Q: What chemical problem does this site on the HTH hxlR-type domain-containing protein pose for a binder?

A: Its largely helical surface mixes aromatic and aliphatic side chains with charged ones. A binder has to cover the greasy parts without stranding polar groups away from water. All structures and binding outcomes here come from computation, not experiment.

Q: The target sequence is: MAVGEMGATTTGSDPEVACPISPVVDIVFSRWTTPILWSLHTYGRQRFVELERRITKITPKVLTQRLRQLERDGLVVRTYHPEVPPRVEYEISELGRSLGPLFAHLAEWASGHLDEVERAREGYDAQSA

The starting design, a 63-residue minibinder, is: QDDDFYINLLFAMMFYVDEAGGGNRAAYRAEAERLYNFVIARVKDEEEKRELKEAYEAFLRRQ

Each substitution is in the binder, and each step is compared with the running best. Good or bad for binding: Glu51→Trp?

A: Good, by prediction, and it becomes the running best. The starting design has no reliable docked position. Now Trp51, in the binder's third helix, rests against target Pro35, Ile55 and Thr56 and hydrogen-bonds to the backbone of target Arg54. An indole offers both a broad nonpolar face and a hydrogen-bond donor, which plausibly anchors the helix.

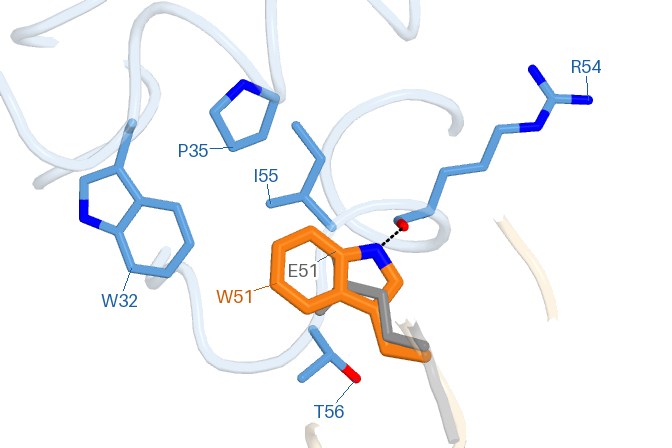
Glu51→Trp near target Pro35, Arg54, Ile55 and Thr56, with the old side chain gray, the new one orange and target residues blue. In every panel, a dashed line is a polar contact in that particular model; a bond that most other predictions lack is treated as absent in the text.

Q: Does the Glu31→Asp + Arg62→Asp variant lose affinity for the target?

A: No, predicted affinity is preserved, and the running best stands. In the second helix, Asp31 gives up glutamate's hydrogen bond to target Ser111 and sits near the like-charged target Glu108. Asp62 only grazes target Thr42, where arginine packed. New contacts, including a salt bridge from binder Asp2 to target Arg121, may compensate.

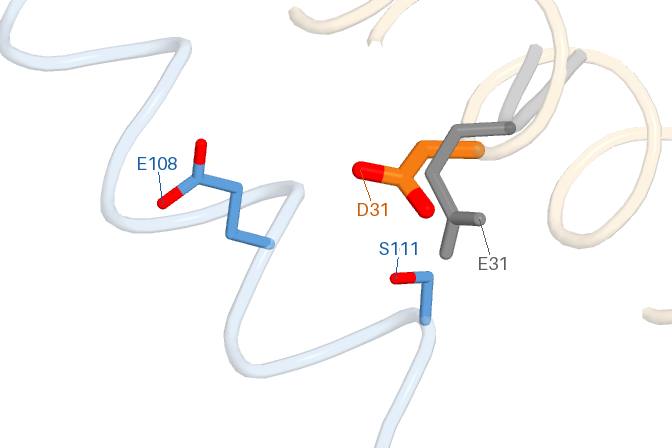
Glu31→Asp beside target Glu108 and Ser111.

Q: Could Met13→Lys + Tyr16→Ile strengthen binding?

A: No, it is predicted to reduce binding, and neither is kept. In the first helix, Met13 lay against target Ala107, and Tyr16 against target Gly100, Pro101 and Ala104. The variant cannot be placed with confidence. A charge facing this nonpolar stretch, or a branched side chain crowding it, could be responsible.

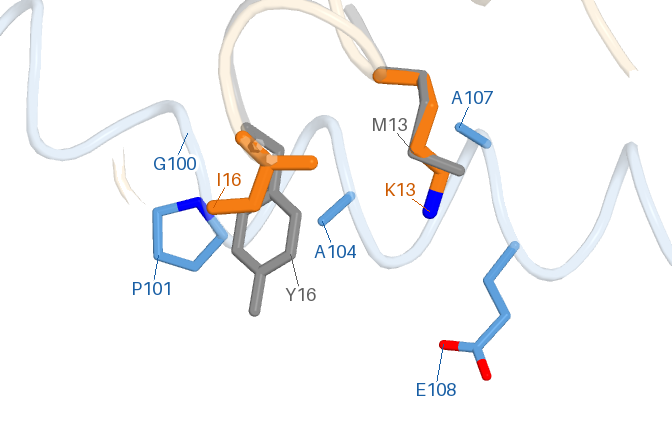
Met13→Lys + Tyr16→Ile near target Gly100, Pro101, Ala104 and Ala107.

Q: What is the expected binding outcome of Ala58→Val?

A: Probably improved binding, as modelled, so it joins the running best. Ala58, in the third helix, hardly reached target Trp38 and Tyr43, whereas valine packs against Trp38. Filling that gap apparently outweighs a lost hydrogen bond between binder Tyr6 and target Glu118.

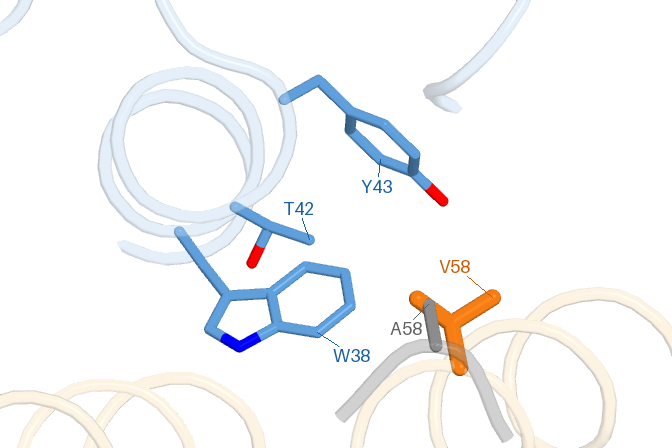
Ala58→Val beside target Trp38, Thr42 and Tyr43.

Q: How's binding affected by Tyr6→His + Phe11→Gly?

A: Very negatively in the prediction, and both are discarded. Tyr6 hydrogen-bonded to target Arg121, and Phe11 nestled against target Thr34, Pro35 and Trp38. Now no dependable pose emerges. Glycine removes the ring and tends to loosen a helix, making it the likelier cause, though histidine may contribute.

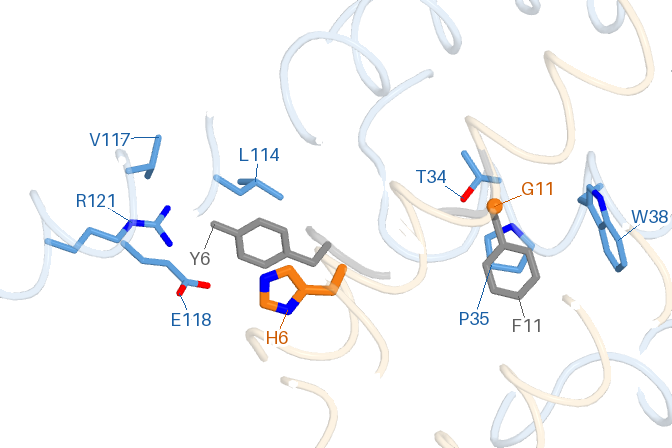
Tyr6→His + Phe11→Gly near target Thr34, Pro35, Trp38 and Arg121.

Q: Good or bad for binding: Phe11→Tyr + Arg62→Pro?

A: Very bad, as modelled, so neither stays. Tyr11 keeps phenylalanine's partners, but Pro62 loses arginine's packing and backbone hydrogen bond at target Thr42. Binder Trp51 also shifts from target Pro35 and Ile55 toward Arg54. The added hydroxyl may fit poorly, or proline may disturb the end of the third helix.

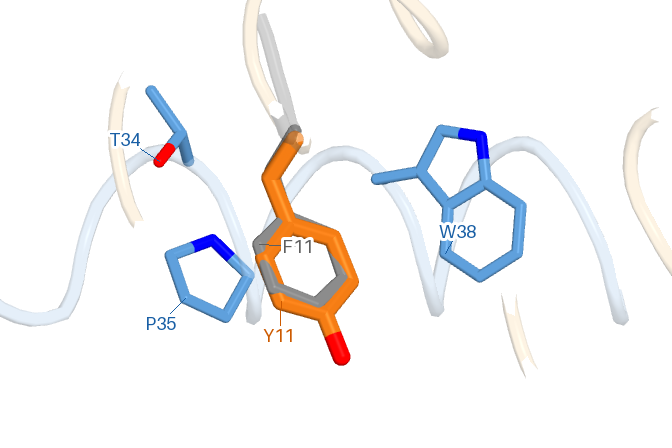
Phe11→Tyr against target Thr34, Pro35 and Trp38.

Q: Does the Trp51→Asp variant lose affinity for the target?

A: Yes, predicted affinity is lost, and tryptophan stays. Asp51 hydrogen-bonds to the side chain and backbone of target Thr56, but the packing against target Pro35, Ile55 and Thr56 disappears. With glutamate also inferior here, nonpolar coverage seems to matter more than polar bonds.

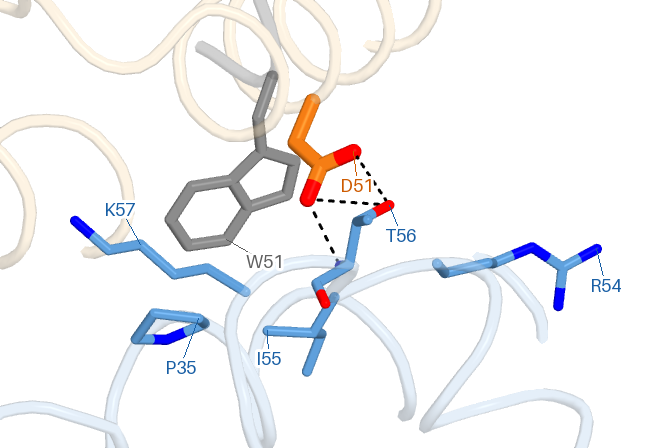
Trp51→Asp near target Pro35, Ile55 and Thr56.

Q: Could Ala55→Ser strengthen binding?

A: No, binding is expected to stay level, and alanine remains. Both residues pack against target Trp38 from the third helix, so serine seems small enough to do the same job. Binder Tyr6 regains its bond to target Glu118, without evident benefit.

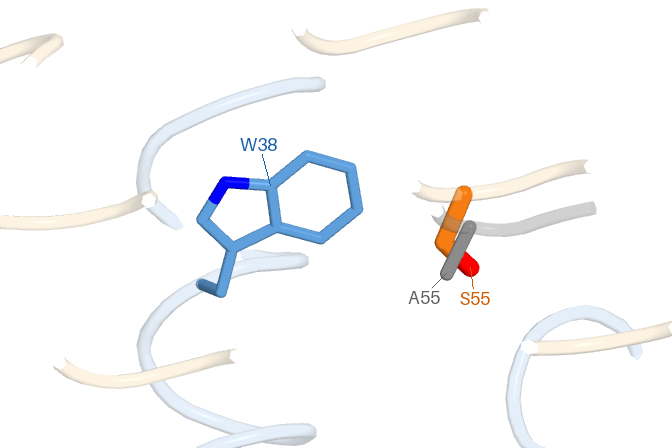
Ala55→Ser against target Trp38.

Q: What is the expected binding outcome of Phe5→Gln?

A: Probably unchanged binding, as computed, so it is not adopted. Neither side chain keeps in steady touch with the target, which may explain the indifference. Polar contacts appear elsewhere, including a salt bridge from binder Arg42 to target Asp115, but bring no net gain.

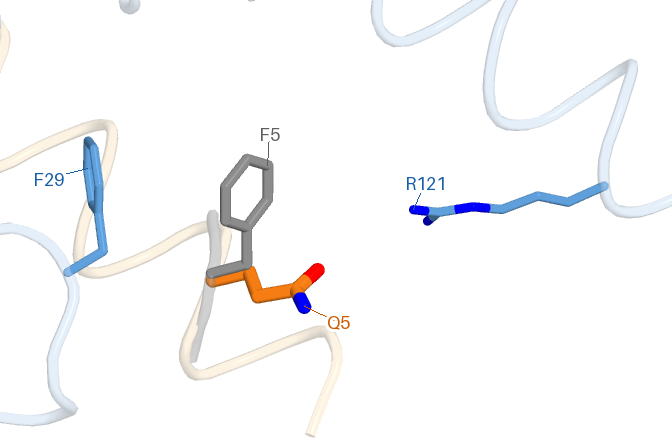
Phe5→Gln with target Phe29 and Arg121.

Q: How's binding affected by Asp4→Ser + Phe15→Trp?

A: Negatively, by prediction, and the pair is dropped. Ser4 still touches target Arg31 but loses aspartate's salt bridge. Phe15 sat in a pocket of target Trp38, His41, Ile92, Arg97, Gly100 and Phe103, and tryptophan also reaches Leu37 and Gly96. The larger ring may crowd the pocket, although the two effects cannot be separated.

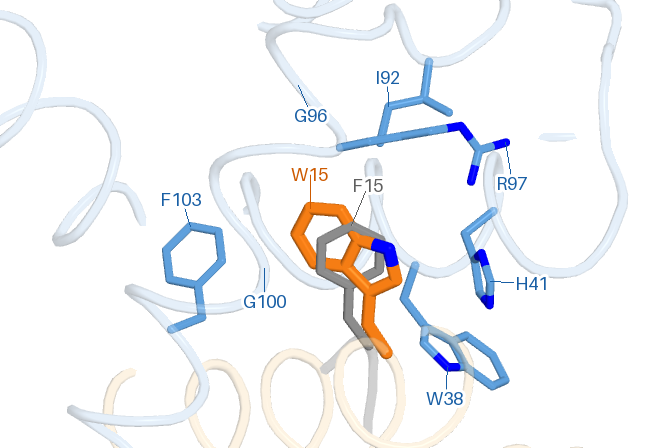
Phe15→Trp among target Trp38, His41, Ile92, Arg97, Gly100 and Phe103.

Q: Good or bad for binding: Phe11→Leu + Ala55→Gly?

A: Predicted to be very bad, and both are rejected. Leu11 retains the ring's partners, while Gly55 nearly loses touch with target Trp38. Binder Asn8 loses its hydrogen bonds to target Thr34, and binder Leu9 leaves target Leu106. Both substitutions shrink the cover over Trp38, which may unsettle the first helix.

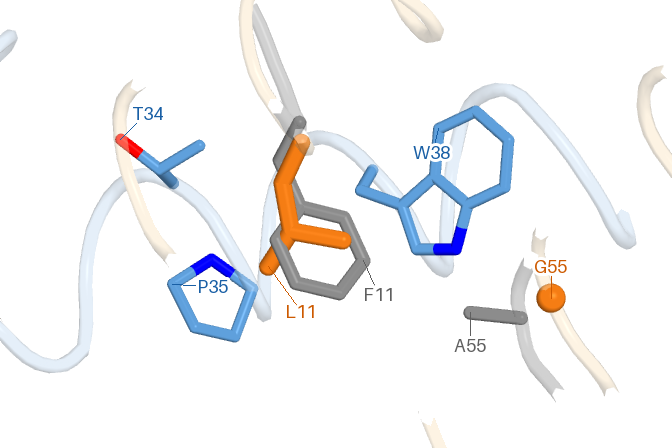
Phe11→Leu + Ala55→Gly near target Thr34, Pro35 and Trp38.

Q: Does the Glu31→Leu variant lose affinity for the target?

A: No, computed affinity is preserved, and the running best is unchanged. Leucine trades the hydrogen bond to target Ser111 for packing against target Glu108, while still touching Ser111. The position appears to accept either chemistry.

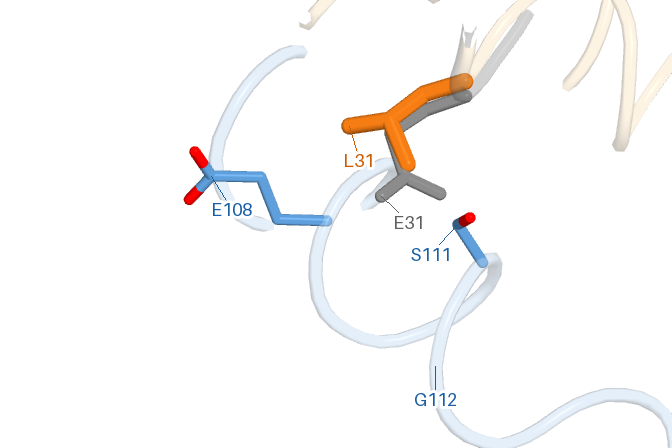
Glu31→Leu beside target Glu108 and Ser111.

Q: Could Tyr16→Ala + Glu19→Val strengthen binding?

A: Yes, it is predicted to boost binding greatly, giving a new running best. Ala16 keeps target Ala104 but releases Gly100 and Pro101. Val19 packs on target His41, without glutamate's hydrogen bond there or its salt bridge to target Arg97. Meanwhile binder Phe15 reaches target Leu37, and binder Phe5 reaches target Leu114. Smaller side chains may let the first helix settle more snugly, though neither can be credited alone.

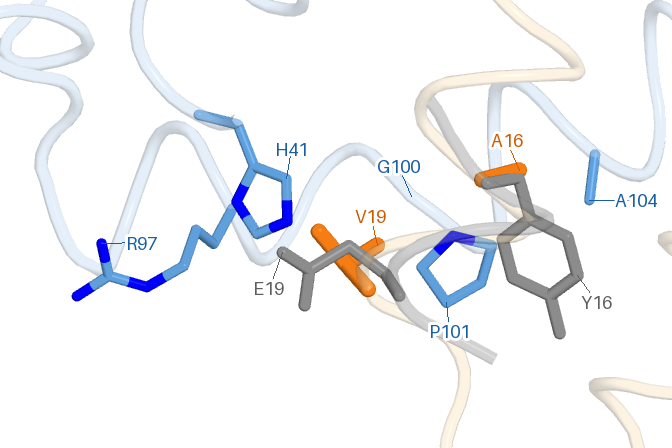
Tyr16→Ala + Glu19→Val near target His41, Arg97, Gly100, Pro101 and Ala104.

Q: What is the expected binding outcome of Asp4→Gly + Met13→Ala?

A: Probably improved binding, by prediction, and both carry forward. Gly4 loses the salt bridge to target Arg31, and Ala13 only brushes target Ala107, where methionine packed. Binder Ala20, however, now rests on target Gly100 and Pro101. The local losses do not explain the gain, but less bulk may again help seat the helix.

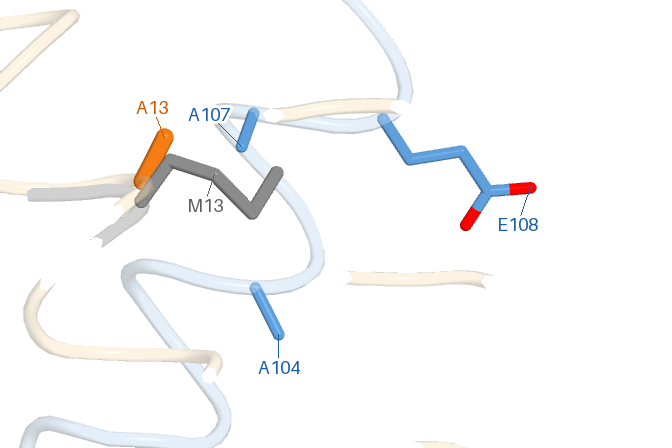
Met13→Ala near target Ala104, Ala107 and Glu108.

Q: How's binding affected by Ala12→Gly + Ala13→Ile?

A: It isn't, really, in the prediction, so both alanines stay. Gly12 largely withdraws from target Thr34 and Phe103, while Ile13 gains packing on target Ala104 and Ala107. These changes may cancel.

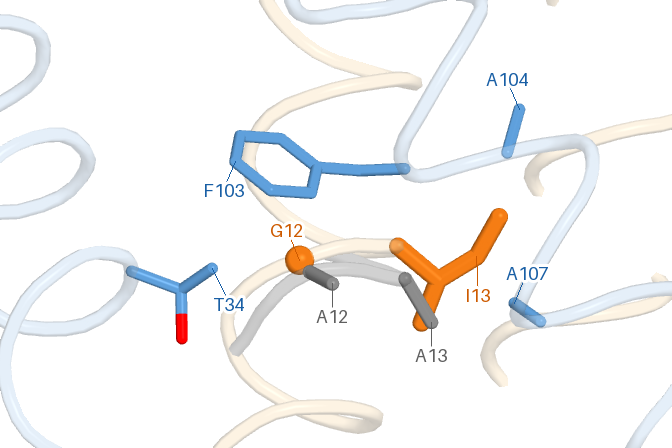
Ala12→Gly + Ala13→Ile near target Thr34, Phe103, Ala104 and Ala107.

Q: Good or bad for binding: Asp18→Gly?

A: Neither good nor bad, as computed, and it is not retained. Aspartate's packing on target His41 gives way to a hydrogen bond from the glycine backbone, and binder Ala20 slips off target Gly100 and Pro101. The acidic side chain seems dispensable.

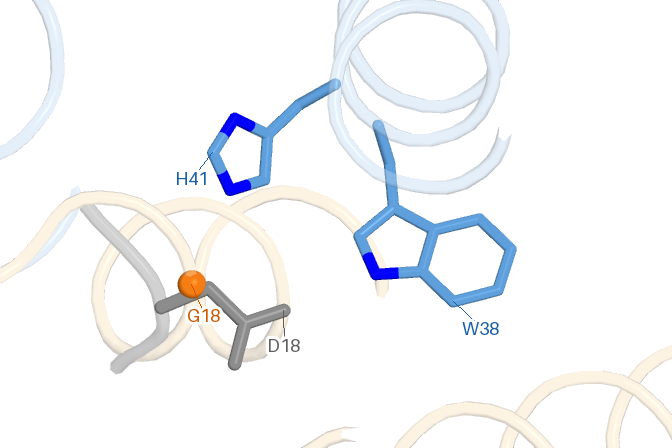
Asp18→Gly near target Trp38 and His41.

Q: Does the Glu48→Val + Ala55→Ser variant lose affinity for the target?

A: No, predicted affinity holds, and the running best stands. Glu48 formed a salt bridge with target Arg31 and packed on target Lys57, whereas valine merely skims Lys57 and Thr56. Ser55 still meets target Trp38. New packing, binder Ile7 on target Pro35 and binder Trp51 on target Trp32, may offset the loss.

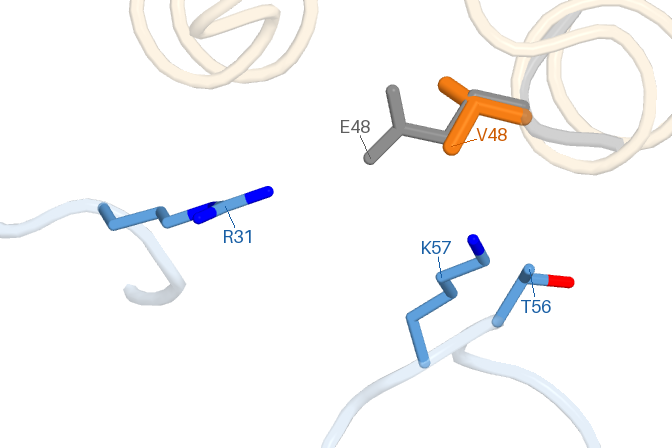
Glu48→Val near target Arg31, Thr56 and Lys57.

Q: Which design comes out best overall?

A: The one carrying Asp4→Gly + Met13→Ala + Tyr16→Ala + Glu19→Val + Glu51→Trp + Ala58→Val. It is predicted to bind far better than the start, with a confidently modelled interface.

Its sequence is: QDDGFYINLLFAAMFAVDVAGGGNRAAYRAEAERLYNFVIARVKDEEEKRWLKEAYEVFLRRQ

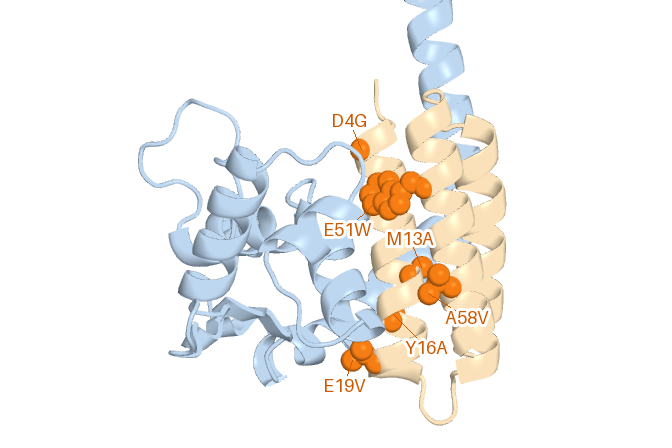
The final complex, with the target pale blue, the binder pale orange and side chains that differ from the start as orange spheres.

Q: What does this target want from a binder?

A: The predictions favor a closely fitted nonpolar core. On the binder, Phe11 covers target Thr34, Pro35 and Trp38, Phe15 fills the pocket beside target His41 and Phe103, and Trp51 spans target Pro35, Ile55 and Thr56. Binder Met14, Val58 and alanine or serine at 55 complete the cover over target Trp38. Binder Leu9, Leu35 and Phe38 line the target helix running from Leu106 to Glu118.

They also favor compact, uncharged side chains along the first helix, with binder Ala13, Ala16 and Val19, though these arrive in paired substitutions. Binder positions 5, 18, 31 and 48 look tolerant, and the salt bridges from 4, 19 and 48 appear expendable.

The clearest thing to avoid is an acid at binder position 51. Every variant replacing Phe11 also fares far worse, though always alongside another substitution. With the same caveat, the predictions disfavor Lys13, Trp15, Ile16, Gly55 and Pro62 in the binder.